A binder for this predicted Zn peptidase from Eubacteriales faces a problem of mixed chemistry. The site is made of helices and loops in which charged, polar and hydrophobic side chains lie close together. Covering a hydrophobic group is usually favorable, but covering a polar one strips away its water, a cost that a suitable partner has to repay. All structures and binding outcomes here come from computer prediction, not from measurement.

Target sequence: MIDSVGIYRKAEELIDRCDTRDAAQIAREIGIKVLYHDFDTLLGLYTYRWRNRIIILNDGLSYHTEQLVTAHEIGHDRLHRALAQNNEFKEFGLLNIKDITEYEANAFAAHLLLSNDEVLNLIRQVNDLSKAAQLLCVNPNLLLIKVREMNKLGYEIPLSVEYDRDFFNNMPEFI

Starting nanobody sequence: DVQLVESGGGLVQPGGSLRLSCAASESITSKYTMAWYRQGPGEQRELVAVINAAGGTNYADSVKGRFTISRDNAKNMVYLLMSNLRPEDTAVYYCNRIFGGPWGQGTQVTVSS

Residues are numbered sequentially along each chain, not by an antibody scheme. Every change is to the nanobody, and each variant is built on and compared with the reference, meaning the best design so far.

At the start, the nanobody's CDR1 loop lies along target D19, T20 and R21 and also reaches target E118. CDR2 spans target R21, Q67 and the stretch from Q134 to C137, while CDR3 rests against target L122 and Q125.

Q: What does G56→A in CDR2 do?

A: The modelled interface stays about the same. Glycine only grazes target H64 and C137, whereas the alanine rests against target Y63 and H64. There seems to be room for a methyl group, but the added contact brings no clear benefit, and the starting design remains the reference.

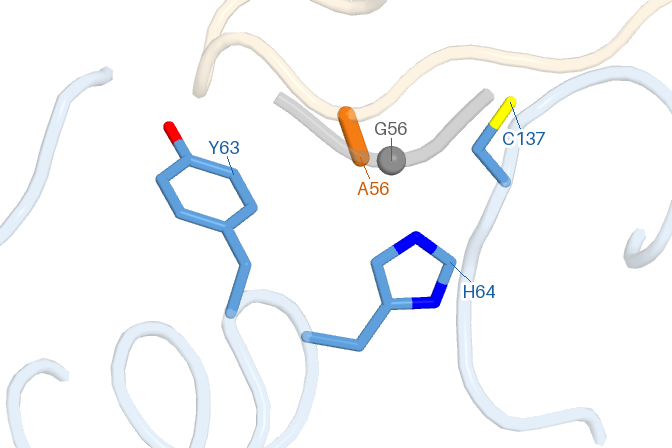
G56→A is shown near target Y63, H64 and C137, with the old side chain gray, the new one orange and target residues blue, as in all the close-ups. Each close-up shows one of several predicted models, with close polar atoms joined by dashes; the description keeps to bonds found in a majority of the models.

Q: How does A54→L, also in CDR2, fare?

A: Predicted binding is essentially unchanged. Leucine keeps alanine's contact with target Q67 and extends to the hydrophobic target residues L113 and V138, while binder F99 picks up target N121. However, binder S30, Y32 and V50 lose their packing against target T20, E118 and C137, respectively. The gains and losses may cancel, and A54 stays.

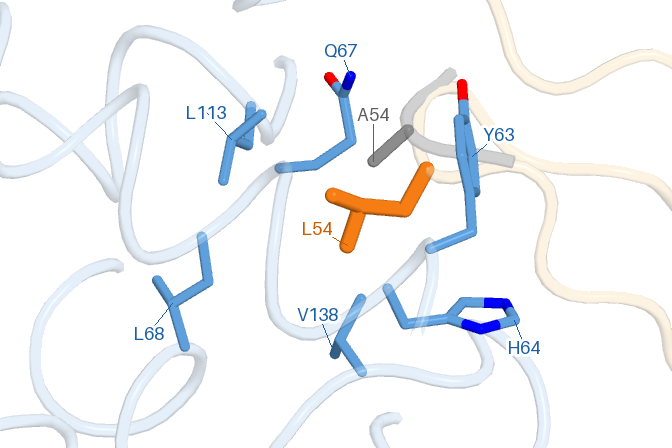
A54→L is shown with target Q67, L113, V138 and their neighbors.

Q: What happens with T33→I + A54→V + G55→R, spanning CDR1 and CDR2?

A: The modelled interface deteriorates sharply, and the nanobody can no longer be placed reliably. In the reference, T33 hydrogen-bonds to target E118 through both backbone and side chain and touches target L136. A54 meets target Q67, and G55 skims target Y63. Isoleucine lacks threonine's hydroxyl, and arginine is far bulkier than glycine. Either could matter, but the effects of the changes cannot be separated. None is kept.

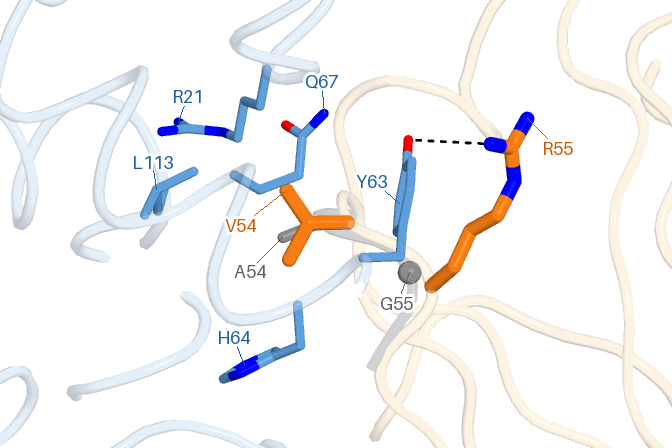
A54→V and G55→R are shown among target R21, Y63, H64, Q67 and L113.

Q: What about A54→S?

A: This variant is predicted to bind about as well as the reference. Serine still lies against target Q67, and its backbone now forms a hydrogen bond to target Y63. A small polar residue appears as acceptable here as a hydrophobic one, but the reference keeps its alanine.

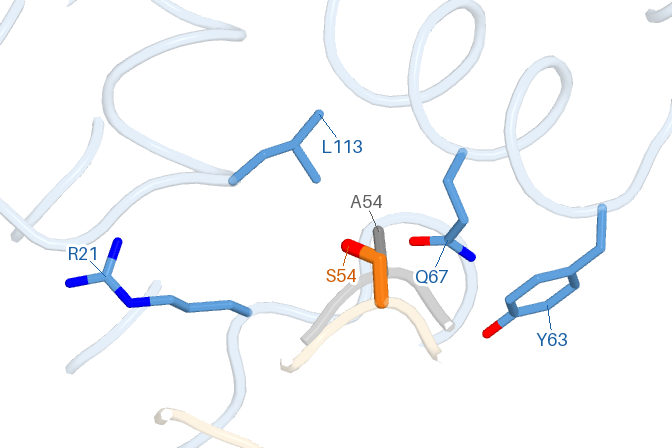
A54→S is shown beside target Y63 and Q67.

Q: What follows from N52→E in CDR2?

A: It is predicted to weaken binding greatly, leaving no dependable docking arrangement. The asparagine hydrogen-bonds to the backbone of target L136 and C137. Glutamate is longer, negatively charged and unable to donate a hydrogen bond, so it plausibly sits badly against backbone carbonyls. The change is dropped.

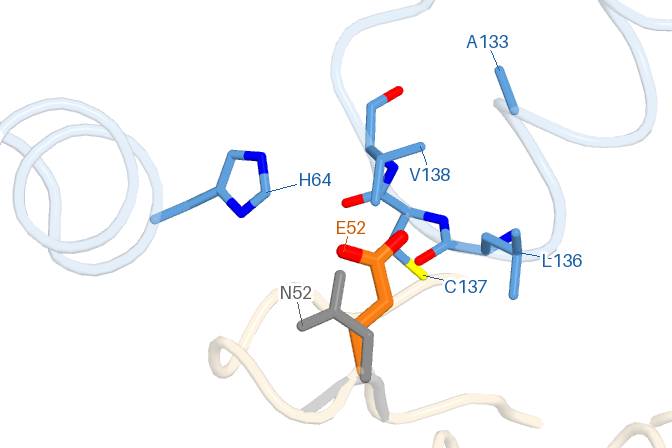
N52→E is overlaid on the earlier design's pose near target L136, C137 and V138.

Q: How does the design respond to S30→H in CDR1?

A: The modelled interaction gets weaker. Serine hydrogen-bonds to the backbone of target D19, touches target T20 and pairs backbone to backbone with target R21. Histidine keeps all of this, adds packing with D19 and forms further hydrogen bonds with D19 and T20. Binder Y32 also gains target S115. The contacts do not explain the decline, a reminder that more of them need not mean a better design. S30 stays.

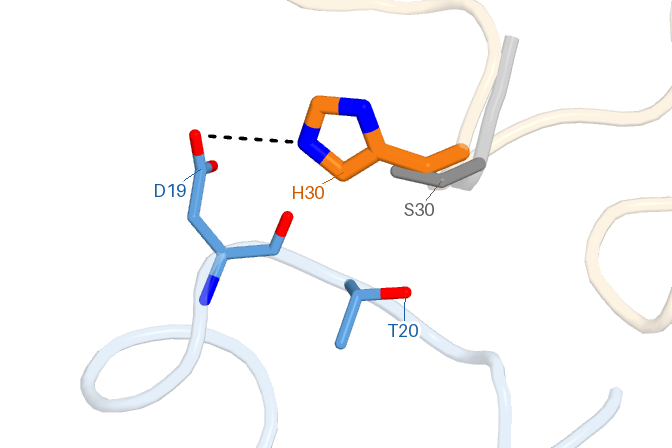
S30→H is shown next to target D19 and T20.

Q: What is the effect of A54→E?

A: The variant is predicted to bind more weakly and is set aside. The nanobody adopts a different pose, in which the contact with target Q67 is gone and the glutamate only brushes target H64. Since leucine and serine are both tolerated here, the negative charge is a likelier cause than size or polarity alone.

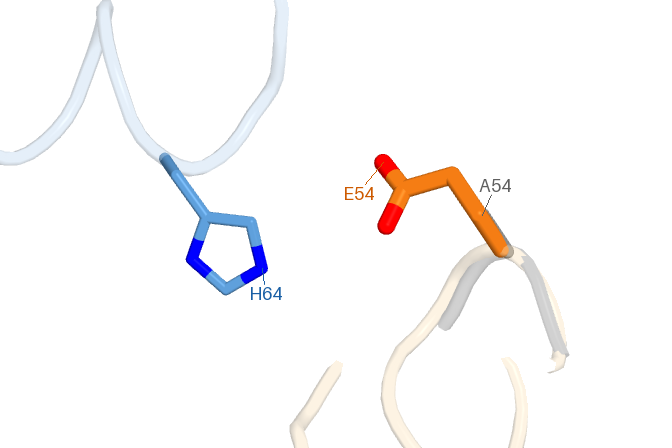
A54→E is shown near target H64, with the old binder overlaid on the new pose.

Q: And N52→D?

A: The modelled interface deteriorates, though less than with glutamate. The nanobody binds in another pose, where aspartate touches target C137 but lacks the hydrogen bonds to the backbone of target L136 and C137. Aspartate is nearly the same shape as asparagine, which suggests that an acidic group suits this spot poorly whatever its length. The reference is unchanged.

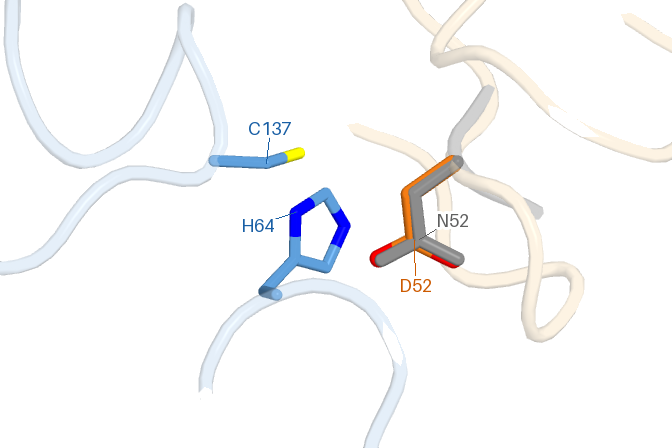
N52→D is shown with target H64 and C137, the old binder being overlaid on the new pose.

Q: What does N58→T in CDR2 do?

A: It makes little difference to predicted binding. Asparagine hydrogen-bonds to the backbone of target Q134, while the shorter threonine makes only glancing contact with target Q134 and C137. That bond appears dispensable, perhaps because water can take its place. With nothing gained, N58 stays.

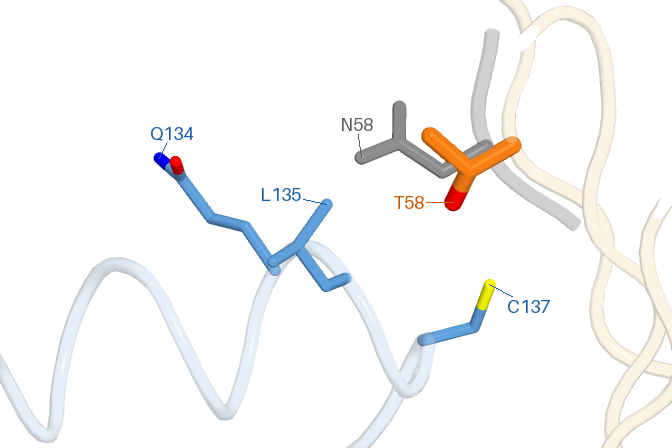
N58→T is shown beside target Q134, L135 and C137.

Q: How does the CDR2 combination A54→S + T57→N + N58→F fare?

A: The modelled interaction holds roughly steady. S54 again touches target Q67 and bonds through its backbone to target Y63. Position 57 hardly reaches target C137 with either side chain. F58 trades the hydrogen bond to target Q134 for packing against Q134 and its neighbor L135. Position 58 thus seems to accept quite different chemistry, but the combination is not adopted.

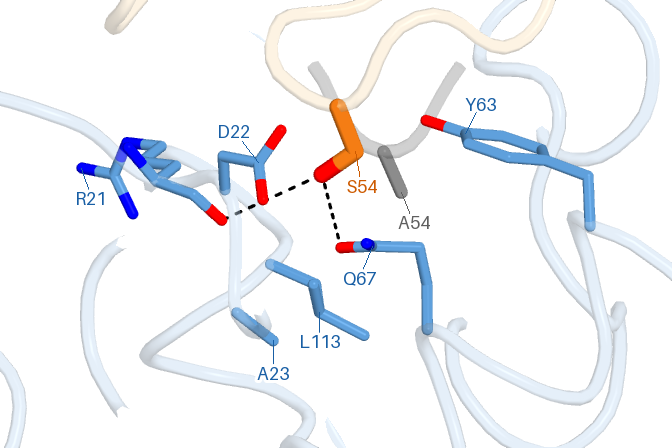
A54→S is shown with target R21, Y63, Q67 and L113.

Q: What happens with G56→H?

A: Predicted binding becomes much weaker, and no convincing complex emerges. The glycine lies at the fringe of target H64 and C137. Given that alanine is tolerated, the likely explanation is limited room: a methyl fits, but an imidazole ring may crowd the target or distort the loop. G56 remains.

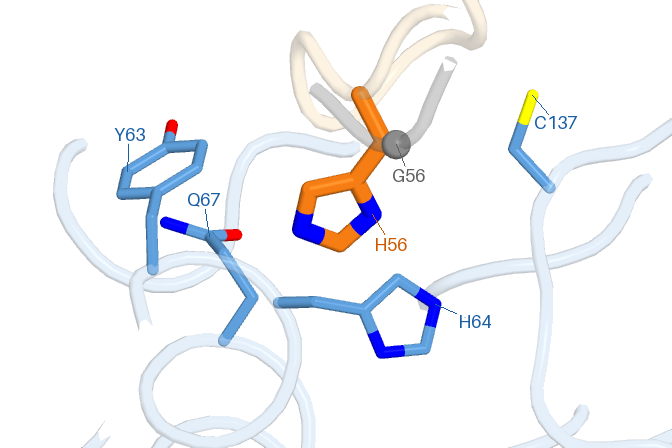
G56→H is shown among target Y63, H64, Q67 and C137.

Q: What comes of S30→T + T33→P in CDR1, together with I98→L in CDR3?

A: The modelled interface deteriorates severely, with no trustworthy placement of the nanobody. In the reference, S30 holds the target loop from D19 to R21, T33 bonds to target E118, and I98 lightly contacts target L135 and L136. Proline has neither a hydroxyl nor a backbone NH to offer E118, making it a reasonable suspect, although the other changes may contribute. All are discarded.

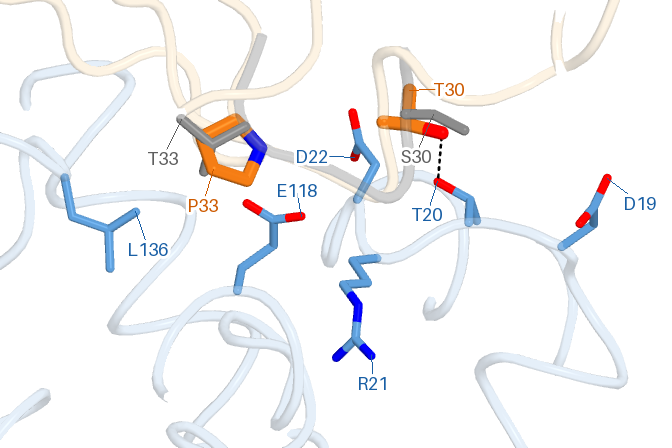
S30→T and T33→P are shown with target D19, T20, R21, E118 and L136.

Q: What about S27→M in CDR1 with V50→F + A53→F in CDR2?

A: Together they are predicted to weaken binding, so they are not kept. Methionine loses serine's hydrogen bond to target D19 and scarcely meets it. F50 contacts target L135 in place of C137, and F53 extends from target R21 to target D22 and L113.

Binder N58 and F99 gain packing against target L135 and N121, respectively. Meanwhile binder Y32 leaves target E118, and binder N52 and N58 lose their bonds to the backbone of target C137 and Q134. The new packing may not repay the lost polar contacts, but no single change can be blamed.

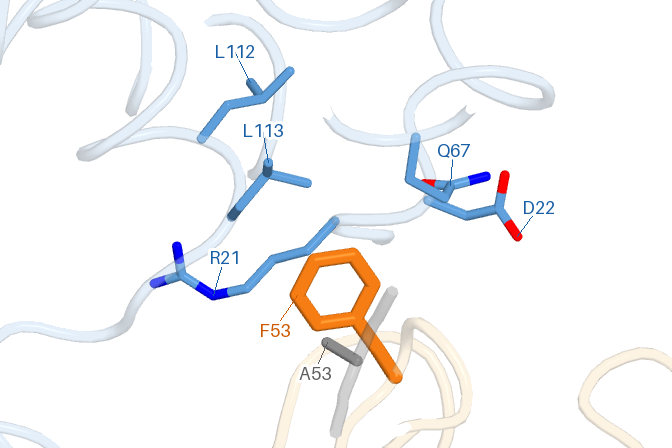
A53→F is shown near target R21, D22 and L113.

Q: What does F99→K in CDR3 do?

A: The modelled interface improves. Phenylalanine lies against target L122 and Q125, whereas lysine lies along target D117 and N121 and forms a salt bridge with D117. Binder R97 also engages, forming salt bridges with target D117 and E118 and packing against the latter. Positive charge probably complements this acidic stretch of helix better than an aromatic ring does. The K99 variant becomes the reference.

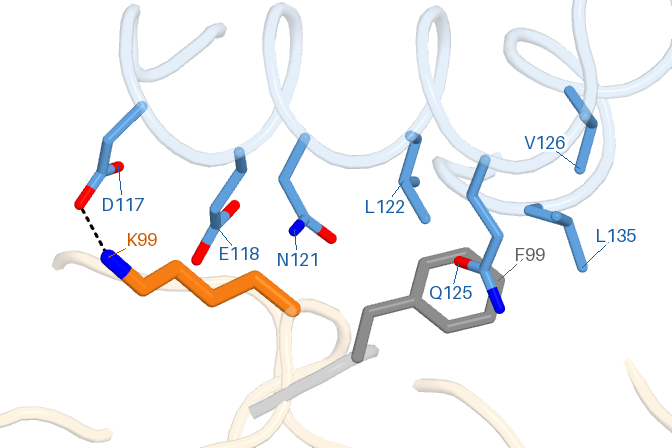
F99→K is shown with target D117, E118, N121, L122 and Q125.

Q: How does S27→L + K31→P + V50→Q, across CDR1 and CDR2, fare?

A: This variant is predicted to bind far more weakly, and its position on the target is uncertain. In the reference, S27 hydrogen-bonds to target D19. K31 forms a salt bridge with that same aspartate, touches target T20 and bonds through its backbone to target R21. V50 rests on target C137. Leucine and proline cannot supply those polar side-chain contacts, and proline also constrains the loop, though the combination hides each change's share. The K99 design remains the reference.

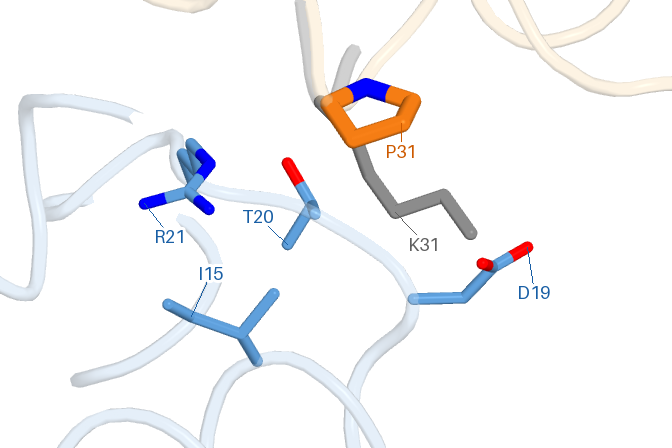
K31→P is overlaid on the earlier design's pose beside target D19, T20 and R21.

Q: What is the effect of A53→V in CDR2?

A: The modelled interaction gets stronger. Valine retains alanine's contact with target R21 and also reaches target L113. Binder K99 gains packing against target E118, while binder S30 loses its packing against target T20. A modest hydrophobic extension seems to fill the space between the arginine and the leucine. Phenylalanine also reaches L113, but only in a combined variant, so the size limit is unknown. V53 joins K99 in the reference.

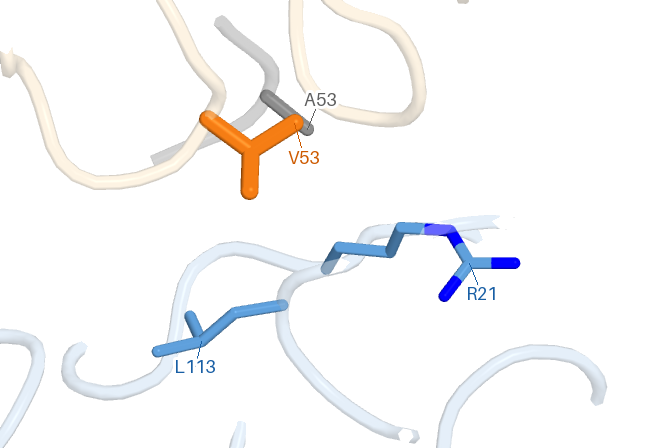
A53→V is shown with target R21 and L113.

Q: What happens with T33→E in CDR1?

A: It is predicted to weaken binding drastically, and the nanobody finds no well-defined position. Threonine hydrogen-bonds to target E118 and nestles against target L136. Glutamate would put a negative charge beside another and next to a hydrophobic side chain. Like isoleucine and proline, it also lacks the hydroxyl, suggesting that a small hydrogen-bond donor matters here. T33 stays.

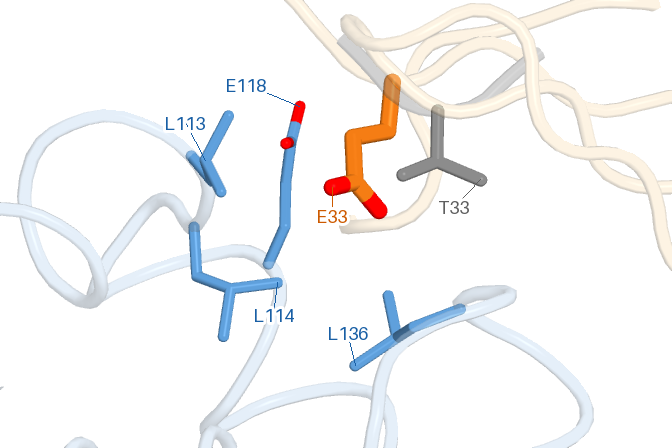
T33→E is shown among target L113, L114, E118 and L136.

Q: What comes of V50→Y + N52→G in CDR2, together with R97→L in CDR3?

A: The variant is predicted to bind more tightly and becomes the reference. Tyrosine covers target L135 as well as the C137 that valine touches. Glycine gives up the hydrogen bonds to target L136 and C137 and only skirts them. L97 makes no lasting target contact, so arginine's salt bridges to target D117 and E118 disappear.

Elsewhere, binder S27 gains a bond to the backbone of target D19, and binder K31 and N58 gain packing against target R21 and C137, respectively. Binder T33 loses target L136, and binder K99 loses target N121.

Glycine may make room for the tyrosine ring, but no change is isolated, so the credit belongs to the set. The polar contacts of N52 and R97 are evidently not essential in this setting. The earlier results at position 52 therefore probably reflect the added negative charge more than the missing bonds.

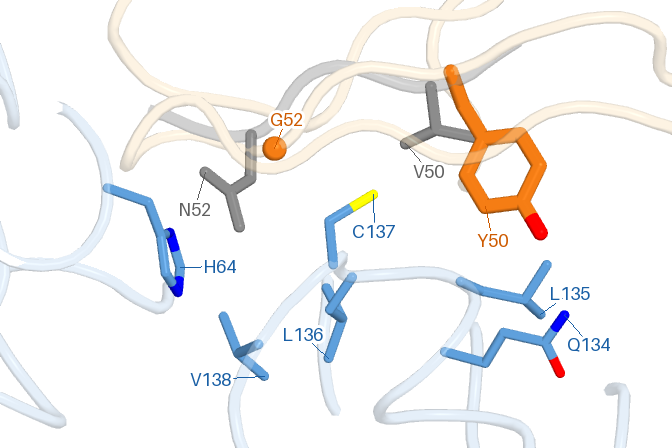
V50→Y and N52→G are shown with target Q134, L135, L136 and C137.

The best design overall carries V50→Y + N52→G + A53→V + R97→L + F99→K. It is predicted to bind far more tightly than the starting nanobody, and its interface is modelled with confidence.

Final nanobody sequence: DVQLVESGGGLVQPGGSLRLSCAASESITSKYTMAWYRQGPGEQRELVAYIGVAGGTNYADSVKGRFTISRDNAKNMVYLLMSNLRPEDTAVYYCNLIKGGPWGQGTQVTVSS

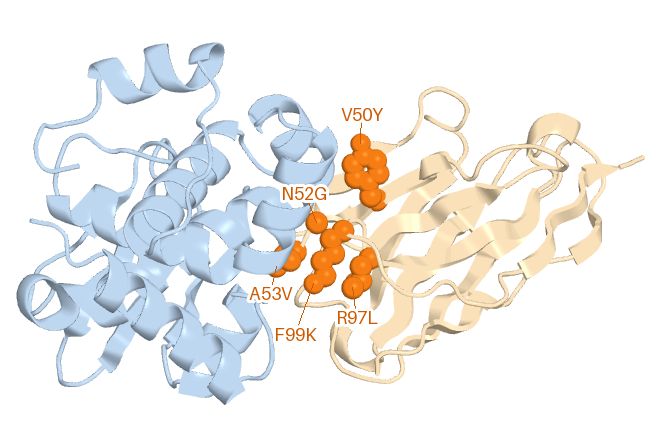
The whole final complex is shown with the target pale blue, the binder pale orange and the side chains that differ from the start as orange spheres.

The predictions favor a polar CDR1 against the target loop from D19 to R21, with serines at binder positions 27 and 30 for hydrogen bonds and K31 for a salt bridge to target D19. Target E118 is met by binder Y32 and especially T33, whose small hydroxyl-bearing side chain is replaced only in variants that fare far worse. In CDR3, the predictions prefer lysine to phenylalanine at position 99, where it pairs with target D117.

Hydrophobic contacts complete the favored interface. Binder V53 and A54 meet target L113, and binder I98 lies against target L122 and L135. Binder Y50 covers target L135 and C137, a choice supported only in combination with G52 and L97. Binder positions 54 and 58 tolerate several side chains without clear gain.

The predictions argue against acidic residues at binder positions 33, 52 and 54, and against histidine at 30 or 56, with 56 best kept small. Prolines at 31 and 33 also warrant caution, although they appear only in combined variants.